A binder for this site has to cover a greasy helical surface while accommodating the charged side chains around it. The target, a DUF4351 domain-containing protein from Chroococcales, presents leucine, isoleucine and aromatic residues among lysines, arginines and acids. Burying the nonpolar groups is favorable, but burying a charge without a partner is costly.

Target sequence: MRTFYPMSNHLQYQRLSQSQQEKMSALSDALSSVLNYGEEGLLIAIQILNNEKGQMRLSAYDLLWEKLDDIGKKKLIKLLLKS

Starting design, a 94-residue minibinder: SDDKEDIIFNVLDFLRDSGNPNLVPLMLLALFDLRDSDDEESRRKRAKRFVKLLAKAAKKKPKSGKAKKLAKILSDDDSAEELVDFLLDIVYDD

Modelled complex:
Amino acid sequence: MRTFYPMSNHLQYQRLSQSQQEKMSALSDALSSVLNYGEEGLLIAIQILNNEKGQMRLSAYDLLWEKLDDIGKKKLIKLLLKS
Amino acid sequence: SDDKEDIIFNVLDFLRDSGNPNLVPLMLLALFDLRDSDDEESRRKRAKRFVKLLAKAAKKKPKSGKAKKLAKILSDDDSAEELVDFLLDIVYDD
């Protein structure tokens, strides 16, 4: 069974400017691509998201969390705890 | 360790059940930002800020049994201080 991010989960974008919403859509596509590569993909995803600032960074982490299944979420936590 | 991951996962699951869309990403950023702090005073201040955000969210009407349990824990000052110590142990003892 595939996990995927339903279109309705993009409701958090409503607090962003139109320019930021367009960037969030591009980030969503980039995250979907890199998440196919396991742990290395997750490391890249963290780097991509941490280049964002303020509300964009919060929205990007929310997006990443919603794209991951439970196994991926636990791997994300493990990576965030390690330096 | 795997135990730390499971505990944090359960906390994040509780935060998602609270209904506030920003709590999960705030926790994830707090875990990342805590690793970057250089001194112990800054680390404790950041951990306290995070627990304060959790307590603020938990004061809103909880929508689930997990959120109600979290709200009860965070309403007690000693339990909130223990959570601060726990976050610092998780992030900085390795």

The starting design meets the target mainly through its first two helices. Each variant is compared with the reference, the best design so far, and mutations always refer to the binder. Every structure here, and every gain, loss or tie in binding, is computed rather than measured.

## Variant 1

Ile8Leu/Asn22Gln/Leu26Gly/Asp33Pro is predicted to diminish binding sharply. In the reference, Ile8 rests against target Ile77 and Leu81, Asn22 grazes target Gln55, Leu26 covers target Leu58, and Asp33 forms a salt bridge with target Arg57. The variant cannot be placed reliably, so its contacts are unknown. Glycine and proline may destabilize helix 2 as well as removing contacts, but no mutation is tested alone.

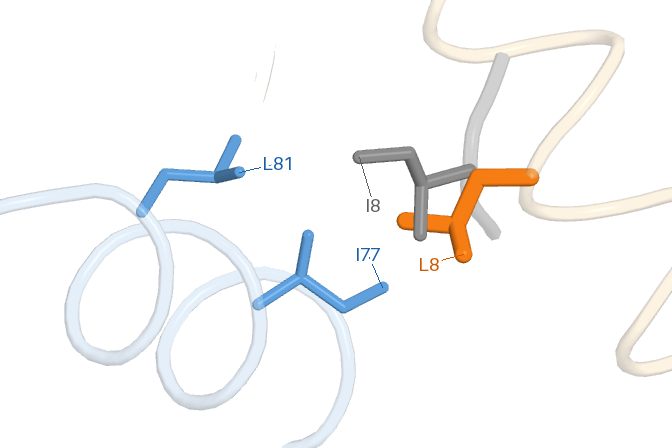
Ile8Leu overlaid on the earlier pose near target Ile77 and Leu81, with the old side chain gray, the new one orange and target residues blue. Each close-up shows one of several predicted models, with close polar atoms joined by dashes; the text counts only contacts that most of the models share.

## Variant 2

With Glu5His/Asn22Glu, predicted binding diminishes. Glu5, in helix 1, lies against target Ile77 and Lys78, while Asn22 has only its marginal contact with target Gln55. The pair removes one negative charge and introduces another elsewhere. No dependable pose emerges, and either mutation could be responsible.

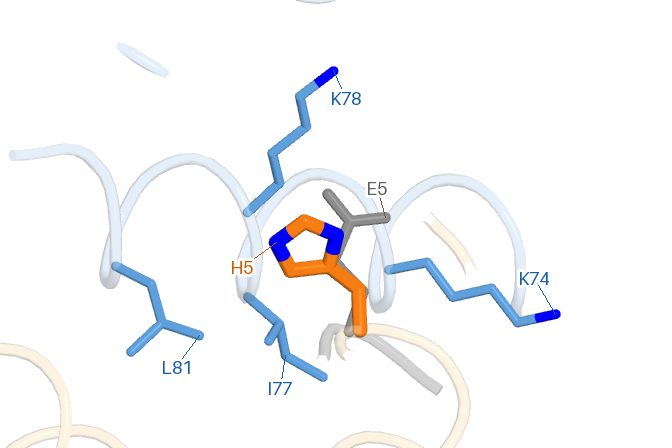
Glu5His beside target Lys74, Ile77, Lys78 and Leu81.

## Variant 3

Glu5His/Arg35Lys is expected to diminish binding greatly. Arg35, in helix 2, leans on target Leu81 and hydrogen-bonds to target Ser83. Lysine keeps the charge but offers less reach and fewer hydrogen-bonding directions. Whether that matters is unclear, since position 5 also changes and the docking is uncertain.

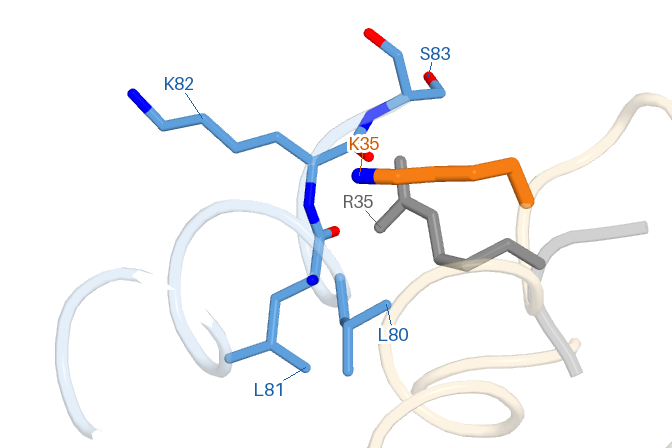
Arg35Lys superimposed on the earlier pose, with target Leu80, Leu81, Lys82 and Ser83.

## Variant 4

A large drop in predicted binding follows Ile8Arg/Leu28Gln. Leu28 normally nestles among target Tyr61, Trp65, Leu76 and Leu80, and Ile8 meets target Ile77 and Leu81. Both mutations put polar groups into nonpolar surroundings, where shedding water is expensive. This is a plausible cause, although the variant has no trustworthy pose to confirm it.

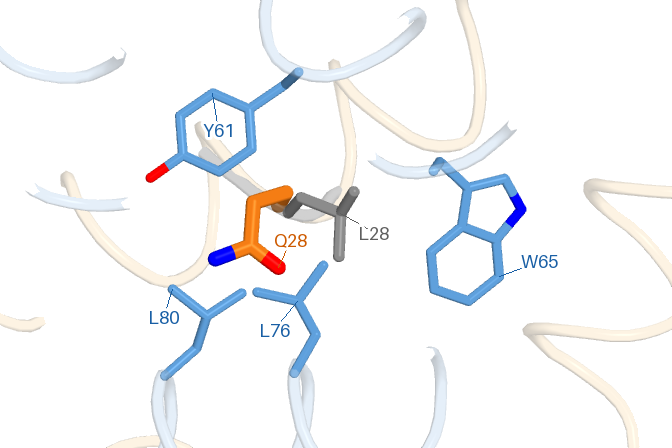
Leu28Gln placed in the earlier pose among target Tyr61, Trp65, Leu76 and Leu80.

## Variant 5

Lys4Glu/Pro21Asn/Leu29Phe/Ile90Met is predicted to diminish binding severely, leaving the pose unresolved. Lys4 only brushes target Leu81, and the loop residue Pro21 skims target Gln12 and Asp62. More substantial contacts come from Leu29, against target Arg57, Leu58 and Tyr61, and Ile90, against target Leu81. A rigid ring may crowd position 29, though the effects cannot be separated.

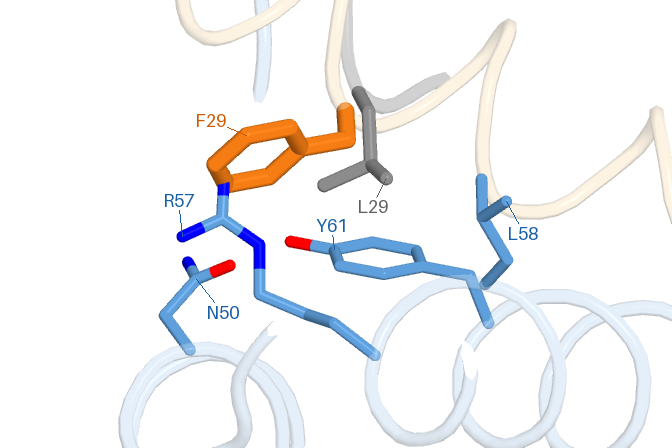
Leu29Phe overlaid on the earlier pose near target Asn50, Arg57, Leu58 and Tyr61.

## Variant 6

Ile90Glu alone diminishes predicted binding. It replaces the nonpolar side chain that helix 5 sets against target Leu81 with an acid. Poorer coverage of that leucine could explain the loss in this background, but the model gives no firm placement to inspect.

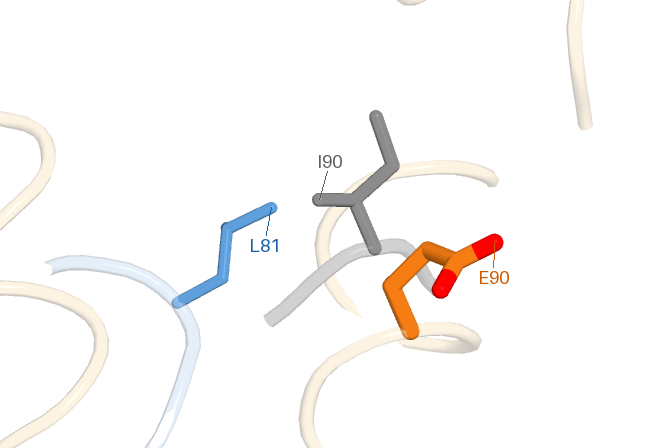
Ile90Glu superimposed on the earlier pose beside target Leu81.

## Variant 7

Glu5His/Arg35Lys/Ile90Glu/Asp93Ser is predicted to boost binding, and becomes the reference. His5 retains the contact with target Lys78 but not Ile77. Lys35 moves from target Leu81 to hydrogen-bond with the backbone of target Lys82 and Ser83. Glu90 still touches target Leu81, presumably through its methylene groups, and position 93 makes no lasting contact before or after.

Elsewhere, binder Leu31 gains target Ile77, binder Leu87 takes over from Ile8 at target Leu81, and binder Asp13 approaches the like-charged target Asp70. Apart from Asp93Ser, all these mutations appeared in unfavorable variants. Their effects evidently depend on context, and the contacts do not fully explain the reversal.

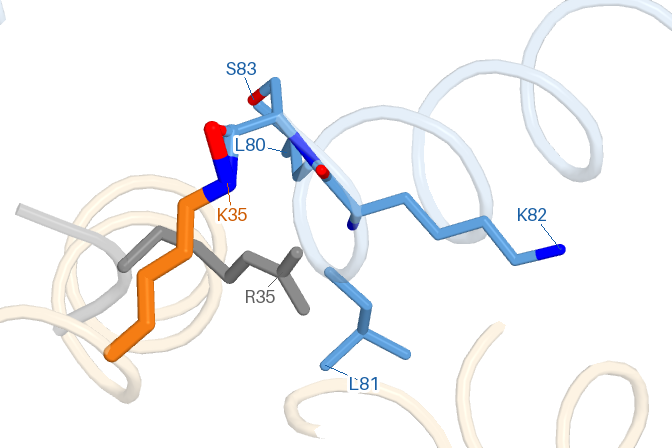
Arg35Lys next to target Leu80, Leu81, Lys82 and Ser83.

## Variant 8

Phe9Val/Asp13Lys/Phe32Ile/Asp94Asn leaves predicted binding essentially unchanged, and is not kept. Val9 holds target Lys73 and Lys74 but loses Trp65 and Asp70. Lys13 turns the repulsion with target Asp70 into a salt bridge and lies along target Lys73. Ile32 keeps target Leu80, trading Asn50 and Ser83 for Tyr61. Position 94 remains peripheral, and binder Asp2 gains a salt bridge to target Lys74. Better charge pairing may be offset by losses elsewhere.

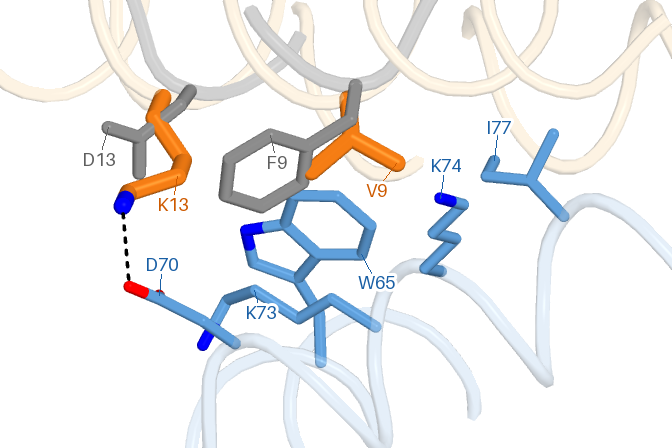
Phe9Val and Asp13Lys with target Trp65, Asp70, Lys73, Lys74 and Ile77.

## Variant 9

Arg49Ala is expected to diminish binding drastically. Arg49 belongs to helix 3 and has no persistent contact with the target, yet without it the complex loses its defined pose. The interface contacts offer no explanation. An indirect role in the binder's fold or charge balance is possible.

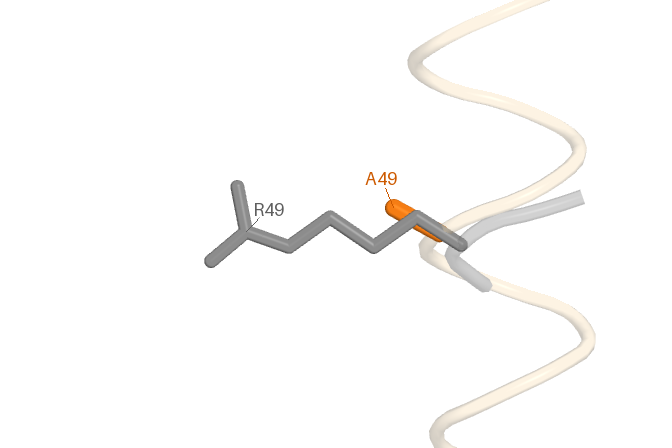
Arg49Ala, with no target residue near enough to be drawn.

## Variant 10

Predicted binding diminishes steeply with Pro25Ala. The ring of Pro25, early in helix 2, fits against target Leu58, Tyr61 and Asp62. Alanine offers less surface and a freer backbone. The variant does not dock convincingly, which suggests that proline's shape, its rigidity or both are important here.

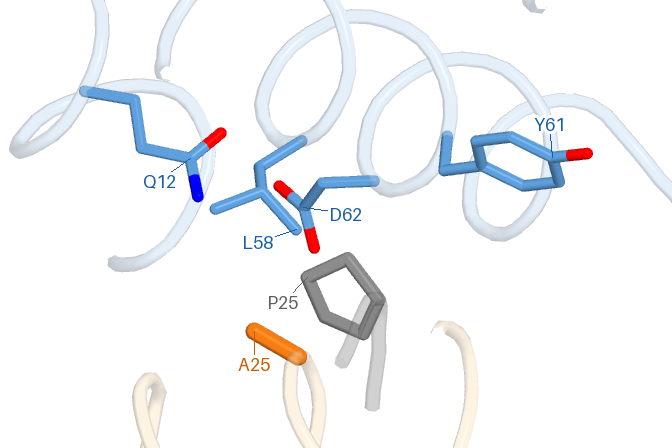
Pro25Ala set in the earlier pose near target Gln12, Leu58, Tyr61 and Asp62.

## Variant 11

Lys35His is predicted to diminish binding heavily, and its placement is uncertain. Lys35 reaches the backbone of target Lys82 and Ser83 at the chain's end. Histidine is shorter and mostly neutral, so it probably cannot supply the long, positively charged hydrogen-bond donor that both lysine and arginine provide.

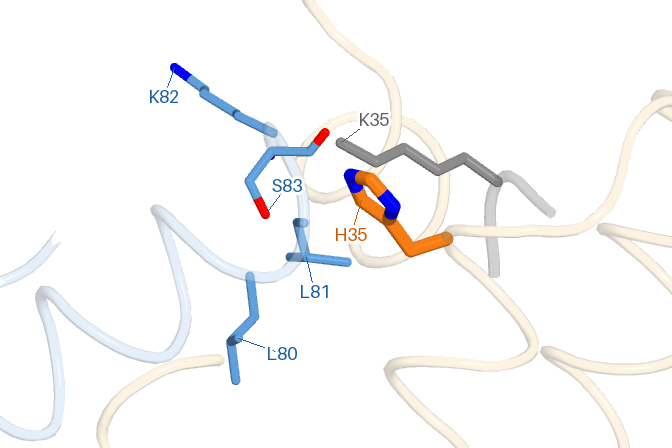
Lys35His overlaid on the earlier pose by target Leu80, Leu81, Lys82 and Ser83.

## Variant 12

Phe9Val/Leu26Lys boosts predicted binding and gives the new reference. Val9 keeps target Trp65, Lys73 and Lys74, giving up Asp70. Lys26 covers target Leu58 as leucine did, plausibly with its hydrocarbon stem while the charge stays in water.

Binder His5 now meets target Lys74 and Ile77, and binder Asp6 nestles against target Lys74, although binder Leu28 loses target Tyr61. The smaller valine may let helix 1 settle closer. However, Phe9Val was also part of a neutral variant, and neither mutation is isolated.

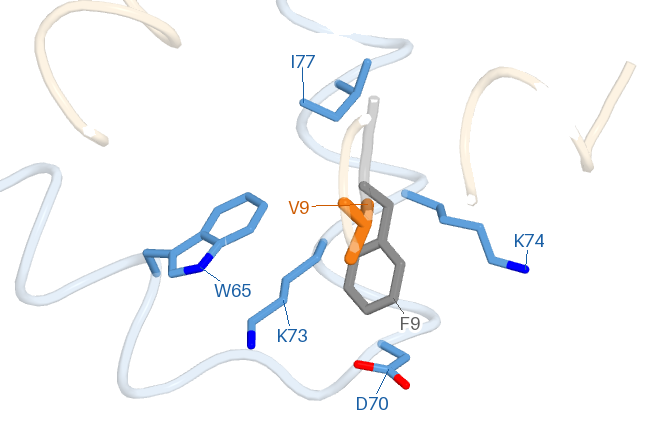
Phe9Val among target Trp65, Asp70, Lys73, Lys74 and Ile77.

## Variant 13

Asp6Gln/Asn22Trp/Leu31Trp/Phe32Gln is expected to diminish binding substantially. The charge that pairs Asp6 with target Lys74 disappears. Bulky tryptophans replace Asn22, which now hydrogen-bonds to target Gln55 and touches Leu58, and Leu31, which lies against target Ile77 and Leu81. Glutamine makes position 32 polar beside target Leu80. Any of these could contribute, and no credible pose is available to distinguish them.

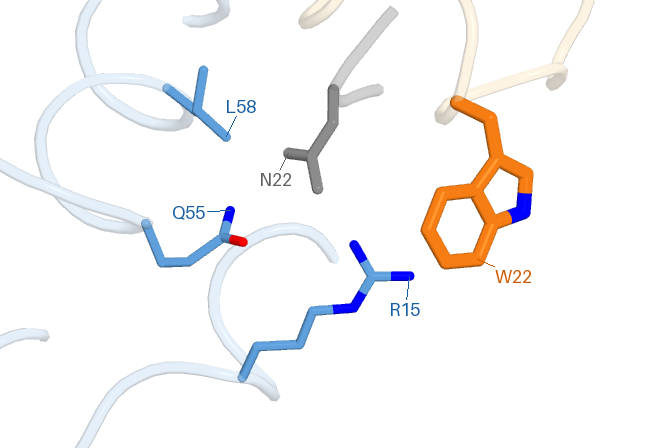
Asn22Trp superimposed on the earlier pose near target Arg15, Gln55 and Leu58.

## Variant 14

Phe32Ile is predicted to boost binding, so it is carried into the reference. Both side chains contact target Leu80, and binder Lys35 now also rests on target Leu81. A compact aliphatic group may let this part of helix 2 fit more snugly. The same mutation brought no net gain in variant 8, where different companions may have masked it.

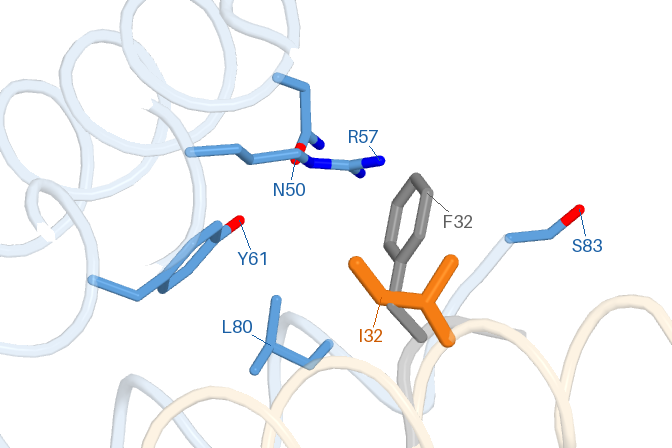
Phe32Ile with target Asn50, Arg57, Tyr61, Leu80 and Ser83.

## Variant 15

On its own, Asn22Glu diminishes predicted binding. The hydrogen bond to target Gln55 and the contact with target Leu58 vanish, and glutamate finds no stable partner. Binder Leu29 picks up target Leu58, while binder Lys35 slips off target Leu81. Asparagine's short, neutral amide seems to suit this spot, consistent with the losses in every variant that replaces it.

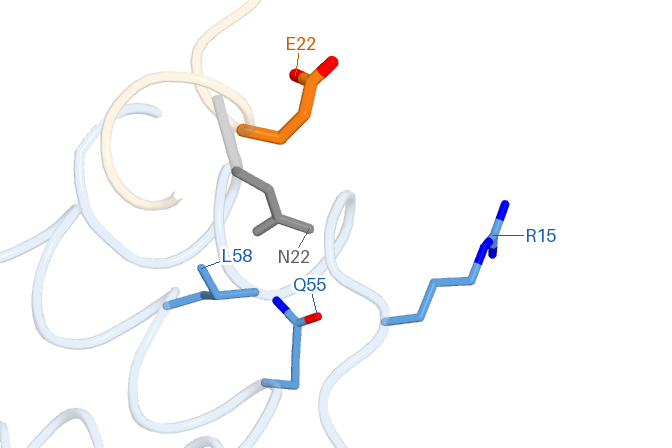
Asn22Glu beside target Arg15, Gln55 and Leu58.

## Variant 16

Asp2Glu has no appreciable effect on predicted binding, and the reference stands. Asp2 makes only glancing contact with target Lys74, and Glu2 makes none that lasts. Binder Asn22 also loses target Leu58. Exchanging acids at the fringe of the interface apparently matters little.

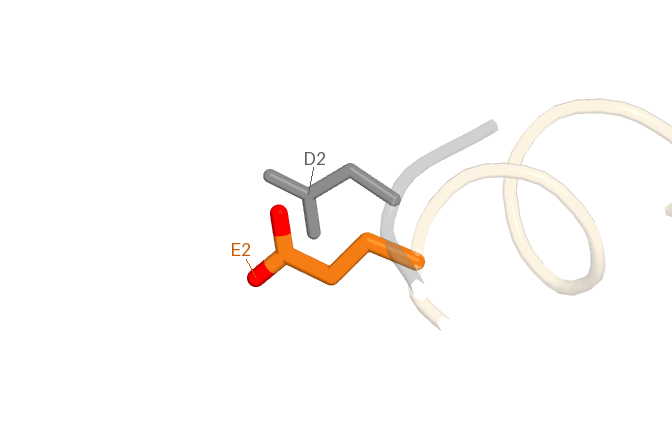
Asp2Glu, with no target residue within drawing distance.

## Variant 17

With His5Tyr/Arg16Asn, predicted binding holds about level, and the pair is not adopted. Tyr5 keeps target Lys74 and Ile77 and adds Lys78. Arg16 gives up salt bridges to target Asp62 and Glu66, while Asn16 hydrogen-bonds to Glu66 and touches target Trp65. Binder Lys35 gains a hydrogen bond to the target Ser83 backbone, and binder Glu90 leaves target Leu81. These exchanges may roughly cancel.

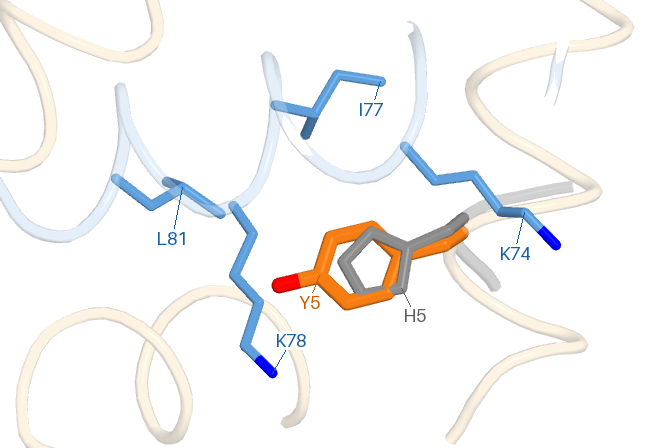
His5Tyr near target Lys74, Ile77, Lys78 and Leu81.

## The final design

The best design overall is variant 14, which carries Glu5His/Phe9Val/Leu26Lys/Phe32Ile/Arg35Lys/Ile90Glu/Asp93Ser. It is predicted to bind far better than the starting design, with a confidently modelled interface.

Final sequence: SDDKHDIIVNVLDFLRDSGNPNLVPKMLLALIDLKDSDDEESRRKRAKRFVKLLAKAAKKKPKSGKAKKLAKILSDDDSAEELVDFLLDEVYSD

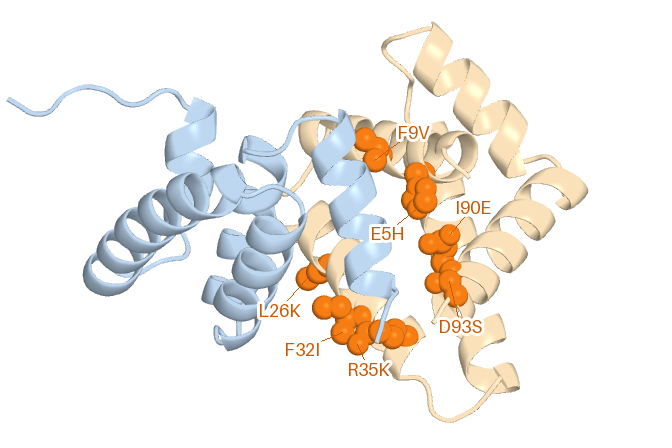
The whole final complex, with the target pale blue, the binder pale orange and side chains that differ from the start as orange spheres.

## What the target asks of a binder

The predictions favor a nonpolar center built from modestly sized side chains. Binder Leu28 sits among target Tyr61, Trp65, Leu76 and Leu80, with Pro25 and Leu29 alongside. Binder Val9, Leu12 and Val24 cover target Trp65, while Ile8, Leu31, Ile32 and Leu87 cover the stretch formed by target Ile77, Leu80 and Leu81. Single mutations support proline over alanine at position 25 and isoleucine over phenylalanine at 32.

Around this center, the models favor a short amide at binder position 22 for target Gln55 and a long cation at 35 for the target's chain end. Binder Asp6 pairs with target Lys74, and Arg16 with target Asp62 and Glu66, though neither is shown to be essential. Binder Arg49 is worth retaining despite lying outside the interface.

The predictions argue against glutamate at position 22 and histidine at 35. More tentatively, because the mutations came in groups, they disfavor polar or oversized residues in the center and new helix breakers in helix 2. Combinations need their own assessment, since mutations that diminish predicted binding in one background can belong to a set that boosts it.